# Shaping a nanobody against a HIT domain protein

A phenylalanine stands on one of the target's helices, at the head of a stretch that mixes small side chains with glutamates and an arginine. The target is a HIT domain-containing protein from an unclassified Aureimonas, and the binder is a nanobody.

Target sequence: MQAASDHELDARLRADTFPVLDLPLSQLLLMNDRRWPWAILVPRRPGITELFDLDEADRHQLDAEACRVAQALKTLAGAEKMNIATLGNVVRQFHLHVVARSSGDANWPAPVWGFGSRQAYSPFEAEATVARLQESLS

Starting nanobody: EVQLQASGGGLVQAGGSLRLSCAASRSIDIDYAMGWYRQAPGKQRELVASILPSGKKTYPDSVKGRFAISRDNAENTVYLQMNSLKPEDTAVYYCNTFEVFKGTFWGQGTQVTVSS

All structures and binding effects here are computed, and none has been tested experimentally. Numbering is sequential along each chain and follows no antibody scheme.

Initially, the nanobody's CDR1 meets target Phe124 and Arg132, while CDR2 covers target Phe124, Glu127 and Ala128. In CDR3, Phe101 nestles among target Pro37, Leu73, Leu76, Ala77, Thr129 and Leu133. Each mutant is built from and compared with the reference, the best design so far. Replacements are always in the nanobody.

## 1. G35D, L52P and F98S

Gly35 in CDR1 grazes target Phe124, Leu52 in CDR2 rests on target Glu127 and Ala128, and Phe98 in CDR3 covers target Glu125 and Ala128. The mutant ranks far worse. It cannot be placed reliably, so lost packing and backbone strain from proline are only possible explanations.

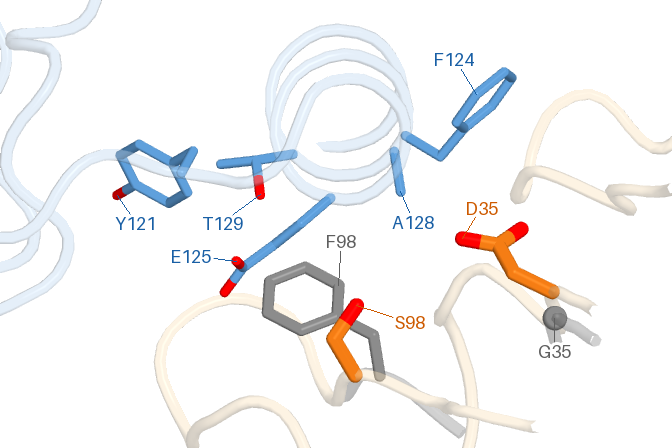
F98S and G35D near target Phe124, Glu125 and Ala128, with old side chains gray, new ones orange and target residues blue. The close-ups each come from a single predicted structure, whose polar contacts are dashed; a bond that most other predictions lack is treated as absent in the text.

## 2. D31N and I51R

Asp31 in CDR1 forms a salt bridge with target Arg132, and Ile51 in CDR2 brushes target Phe124. Predicted binding is essentially unchanged, and the reference stays. Asn31 hydrogen-bonds to Arg132, Arg51 remains peripheral, and Leu52 gains contact with Phe124. A neutral partner may suffice for the arginine.

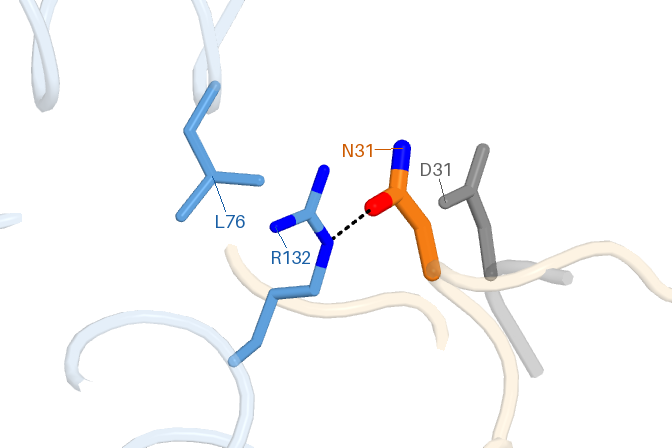
D31N beside target Leu76 and Arg132.

## 3. T58I, F98V and F101W

Thr58 in CDR2 skims target Glu127, Phe98 lies against target Glu125 and Ala128, and Phe101 occupies the leucine-rich pocket. The calculation strongly disfavors this combination. No dependable binding arrangement emerges. Tryptophan may overfill the pocket, but its effect is not isolated.

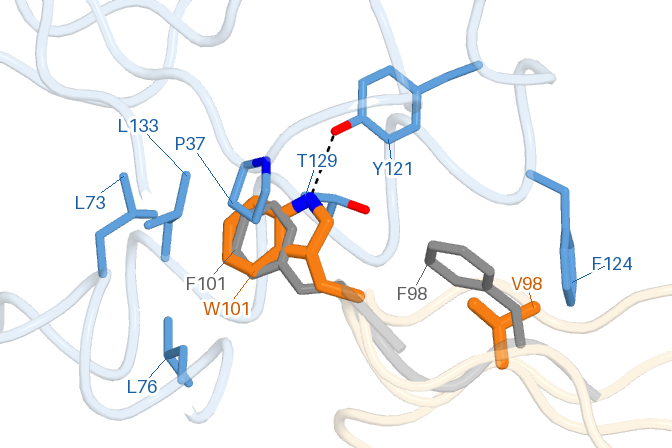
F101W and F98V with target Pro37, Leu73, Leu76, Phe124 and Leu133.

## 4. S54N and F98Y

Ser54 in CDR2 has no lasting partner, while Phe98 meets target Glu125 and Ala128. The pair is predicted to improve binding and is carried forward. Tyr98 keeps those contacts, reaches target Phe124 and hydrogen-bonds to target Thr129, plausibly through its added hydroxyl. Asn54 just reaches target Glu135, and the nanobody's Ile30 settles against target Arg132.

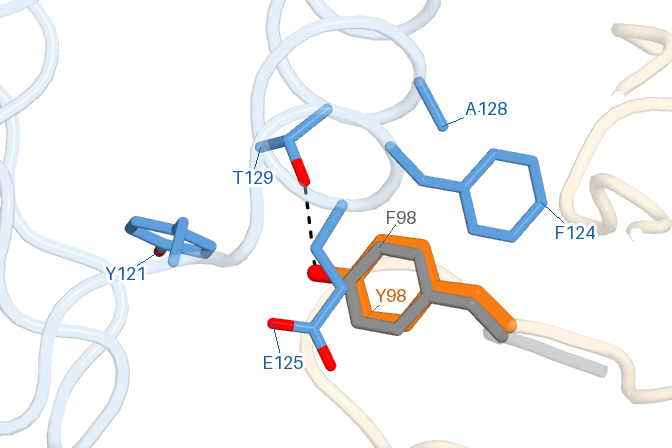
F98Y among target Phe124, Glu125, Ala128 and Thr129.

## 5. M34N

Met34 in CDR1 makes only glancing contact with target Phe124. The mutant ranks better and becomes the reference. Asn34 is equally marginal, so the contacts do not explain the gain.

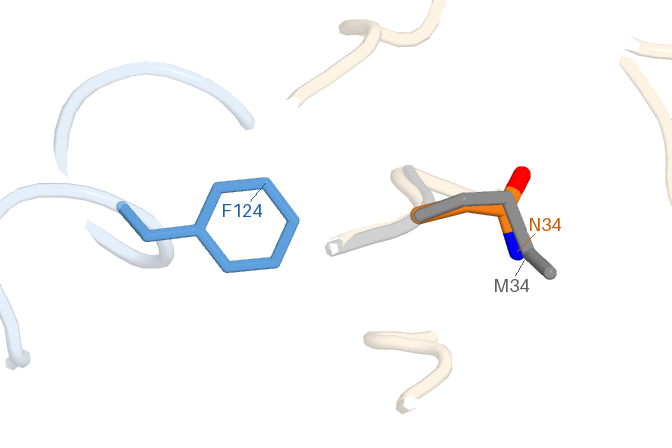
M34N near target Phe124.

## 6. D31K and Y98F

Asp31 pairs with target Arg132, and Tyr98 bonds to target Thr129 while touching Phe124, Glu125 and Ala128. These replacements are predicted to impair binding. The salt bridge and hydrogen bond vanish, Phe98 misses Phe124, and the nanobody's Pro53 leaves Ala128. Both the missing hydroxyl and repulsion between lysine and arginine could contribute.

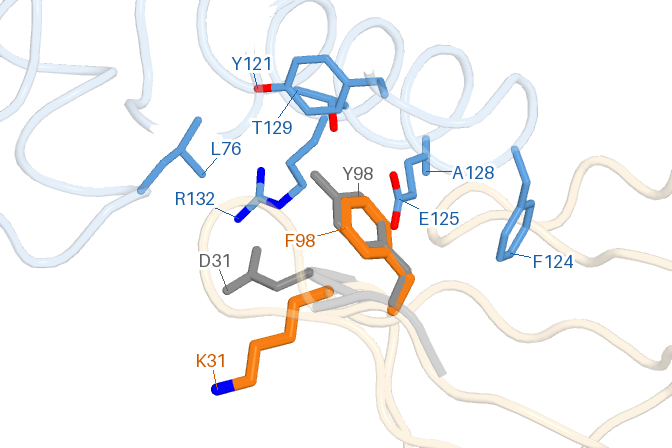
Y98F and D31K with target Phe124, Thr129 and Arg132.

## 7. L52V

Leu52 now spans target Phe124, Glu127 and Ala128. Valine ranks about the same and is not adopted. It loses Phe124, but the nanobody's Pro53 and Asn54 gain contacts with target Arg132 and Ala131, respectively, perhaps compensating.

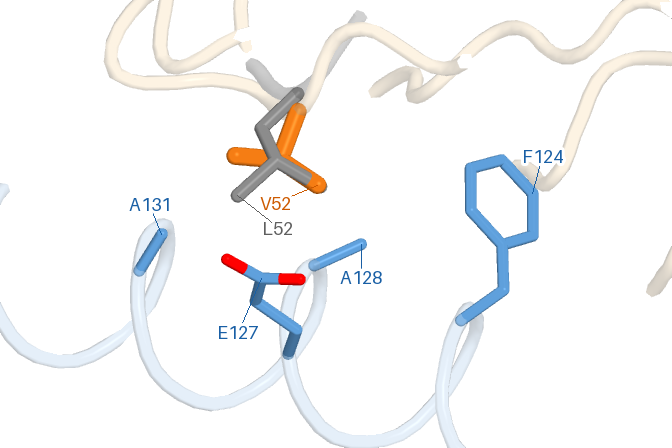
L52V facing target Phe124, Glu127, Ala128 and Ala131.

## 8. I30A, D31N and T104S

Ile30 in CDR1 leans on target Arg132 and Glu135, Asp31 pairs with that arginine, and Thr104 in CDR3 hydrogen-bonds to target Glu125. The trio is favored by the calculation and joins the reference. Ala30 only grazes Arg132, Asn31 hydrogen-bonds to it, and Ser104 keeps the Glu125 bond, while Tyr98 leaves target Phe124. These contacts offer no clear explanation, and no single replacement can take the credit.

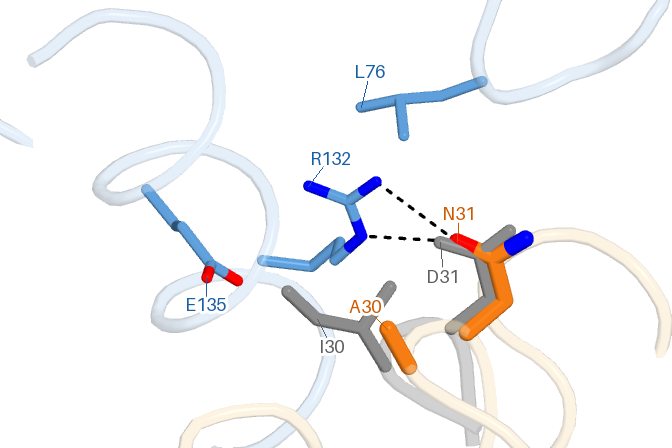
D31N and I30A near target Arg132 and Glu135.

## 9. G35I and L52N

Gly35 scarcely reaches target Phe124, whereas Leu52 covers it along with Glu127 and Ala128. This mutant ranks worse. Ile35 gains Phe124, but Asn52 retains only Ala128, and the nanobody's Lys102 loses target Ala77. A polar side chain may suit position 52 poorly, or position 35 may become crowded.

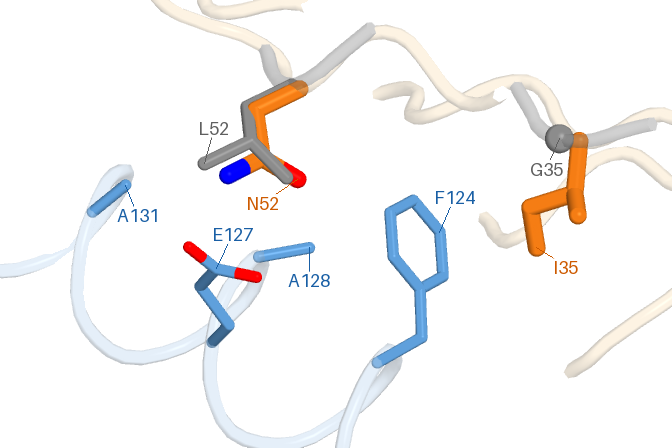
L52N and G35I beside target Phe124, Glu127 and Ala128.

## 10. Y98F

Tyr98 rests on target Glu125 and Ala128 and bonds to Thr129. Removing its hydroxyl is predicted to diminish binding. Phe98 keeps the packing but loses the hydrogen bond, suggesting that this bond helps when a phenyl ring occupies the position.

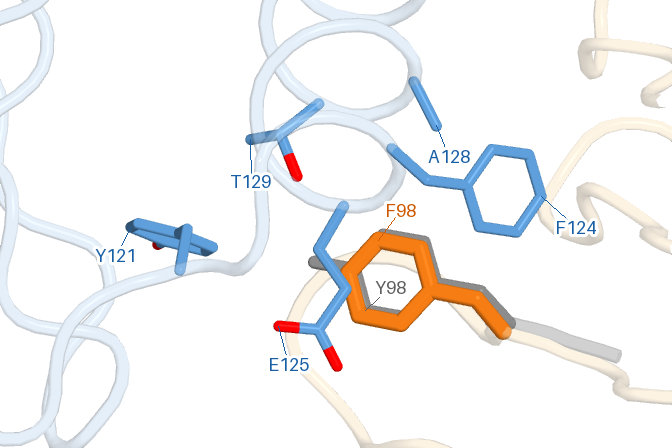
Y98F against target Glu125, Ala128 and Thr129.

## 11. P53G

Pro53 in CDR2 sits against target Ala128. The calculation favors glycine, which is retained. Gly53 has no stable target contact, and Leu52 loses target Phe124. The contacts do not account for the gain, though a freer backbone might relax the loop.

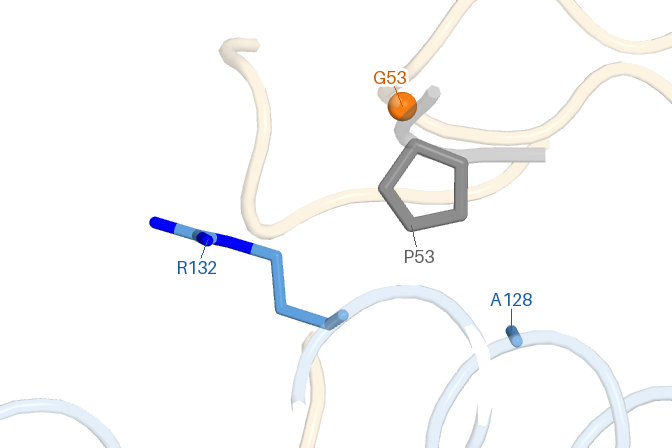
P53G near target Ala128 and Arg132.

## 12. S104N

Ser104 hydrogen-bonds to target Glu125. The ranking hardly moves, so serine stays. Asn104 makes the same bond, and Leu52 regains target Phe124. Several small hydrogen-bond donors apparently serve here.

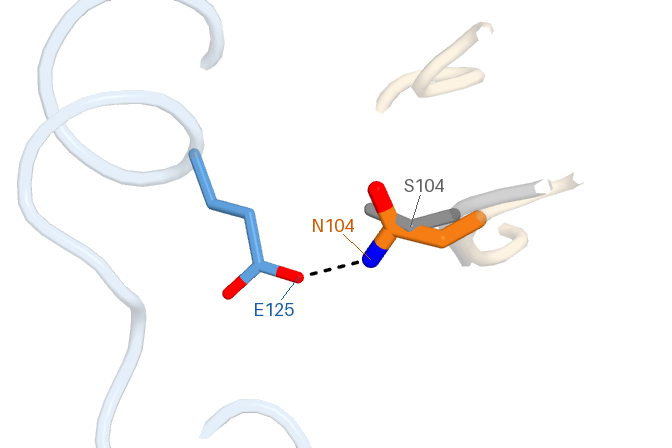
S104N beside target Glu125.

## 13. I28F

Ile28 in CDR1 has no persistent contact with the target. Phenylalanine is predicted to boost binding and enters the reference. It has no such contact either, leaving the gain unexplained.

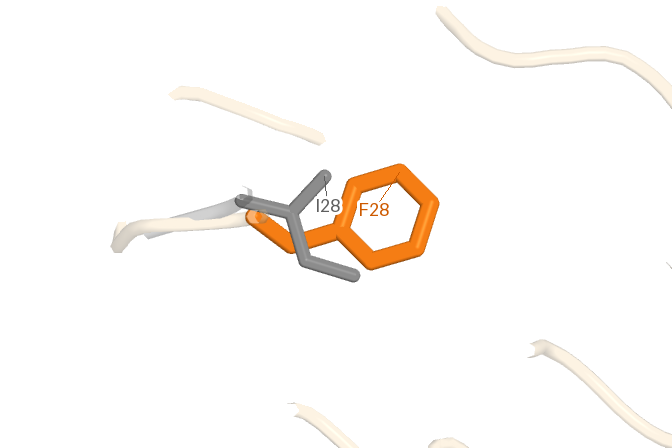
I28F, with no target residue close enough to be drawn.

## 14. A30H, G35D and S50G

Ala30 now rests on target Arg132. Gly35 brushes target Phe124, against which Ser50 in CDR2 sits more fully. The combination is disfavored by the calculation. His30 keeps Arg132 and bonds to target Glu135, but Asn54 loses its bond and packing there. Asp35 and Leu52 meet Phe124 as Gly50 largely withdraws. Placing a carboxylate against that nonpolar ring may be one cost.

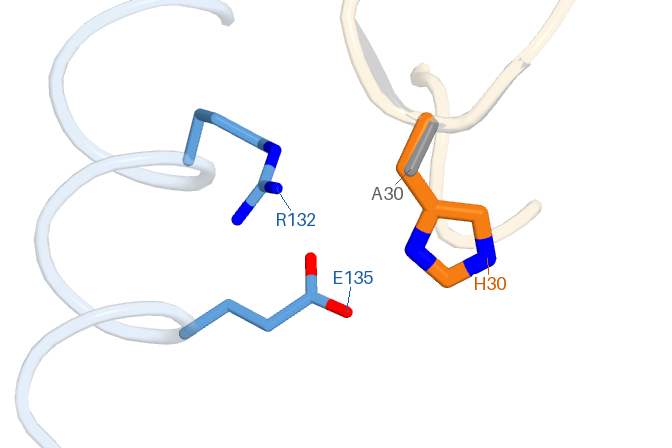
A30H with target Arg132 and Glu135.

## 15. Y98I

Tyr98 contacts target Glu125 and Ala128 and bonds to Thr129. Predicted binding holds about level, and tyrosine remains. Ile98 lies against target Phe124 and Glu125, and the nanobody's Leu47 also reaches Phe124. This packing may offset losing both the Thr129 bond and Ser104's bond to Glu125.

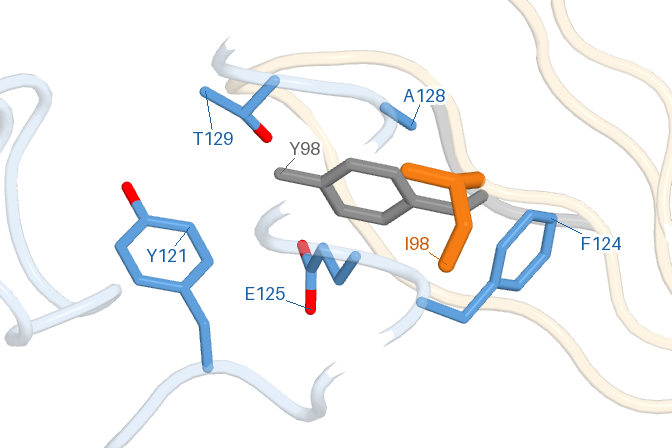
Y98I among target Phe124, Glu125, Ala128 and Thr129.

## 16. A30Q

Ala30 touches target Arg132. The calculation shows no real preference, and alanine is kept. Gln30 meets the same arginine, so its extra length seems to add little.

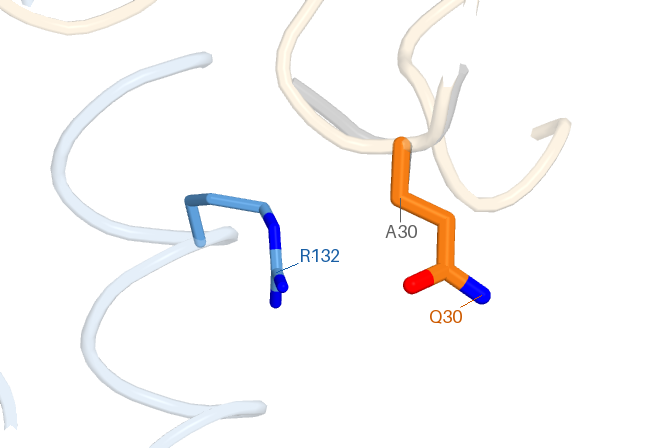
A30Q beside target Arg132.

## 17. S50L and Y98H

Ser50 adjoins target Phe124, while Tyr98 engages target Glu125, Ala128 and Thr129. The pair is predicted to impair binding severely. Both new side chains meet Phe124, and His98 keeps Glu125 but loses Ala128 and the Thr129 bond. Histidine may supply neither tyrosine's reach nor isoleucine's nonpolar surface, and Leu50 may add crowding.

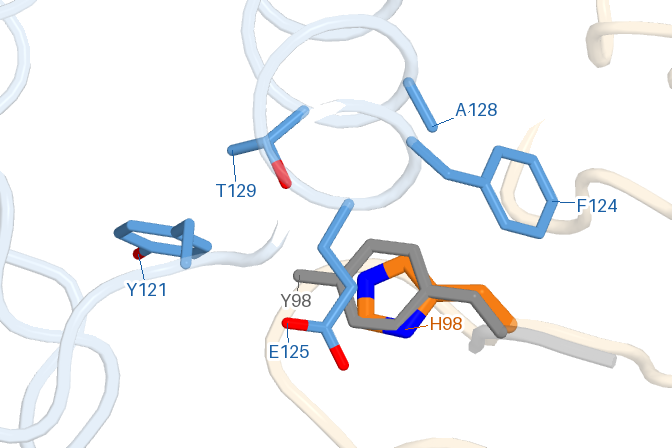
Y98H with target Phe124, Glu125, Ala128 and Thr129.

## The resulting design

The best design is mutant 13, which ranks far better than the start and has a confidently modeled interface. It carries I28F, I30A, D31N, M34N, P53G, S54N, F98Y and T104S.

Final nanobody: EVQLQASGGGLVQAGGSLRLSCAASRSFDANYANGWYRQAPGKQRELVASILGNGKKTYPDSVKGRFAISRDNAENTVYLQMNSLKPEDTAVYYCNTYEVFKGSFWGQGTQVTVSS

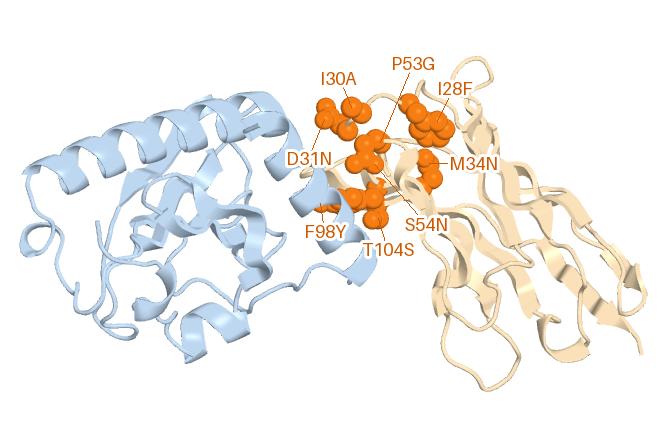
The final complex, with the target pale blue, the nanobody pale orange and side chains that differ from the start as orange spheres.

## What this target wants

The predictions favor nonpolar packing bordered by polar partners. The nanobody's Phe101 fills the leucine-rich pocket, although it is never varied alone. Small Ala33 and Ser50 accommodate target Phe124, and leucine or valine at 52 covers target Glu127 and Ala128. At 98, tyrosine bonded to target Thr129 outranks phenylalanine, while isoleucine does about as well as tyrosine with different packing.

Around this core, the favored designs offer Asp31 or Asn31 to target Arg132, Asn54 to target Glu135, Lys56 to target Glu127, and a small donor at 104 to target Glu125. The nanobody's Phe28, Asn34 and Gly53 each improve predicted binding with little or no direct contact.

The calculation argues against removing Tyr98's hydroxyl. It also disfavors combinations containing lysine at 31, aspartate or isoleucine at 35, glycine or leucine at 50, proline or asparagine at 52, serine, valine or histidine at 98, or tryptophan at 101, though their individual costs remain unresolved.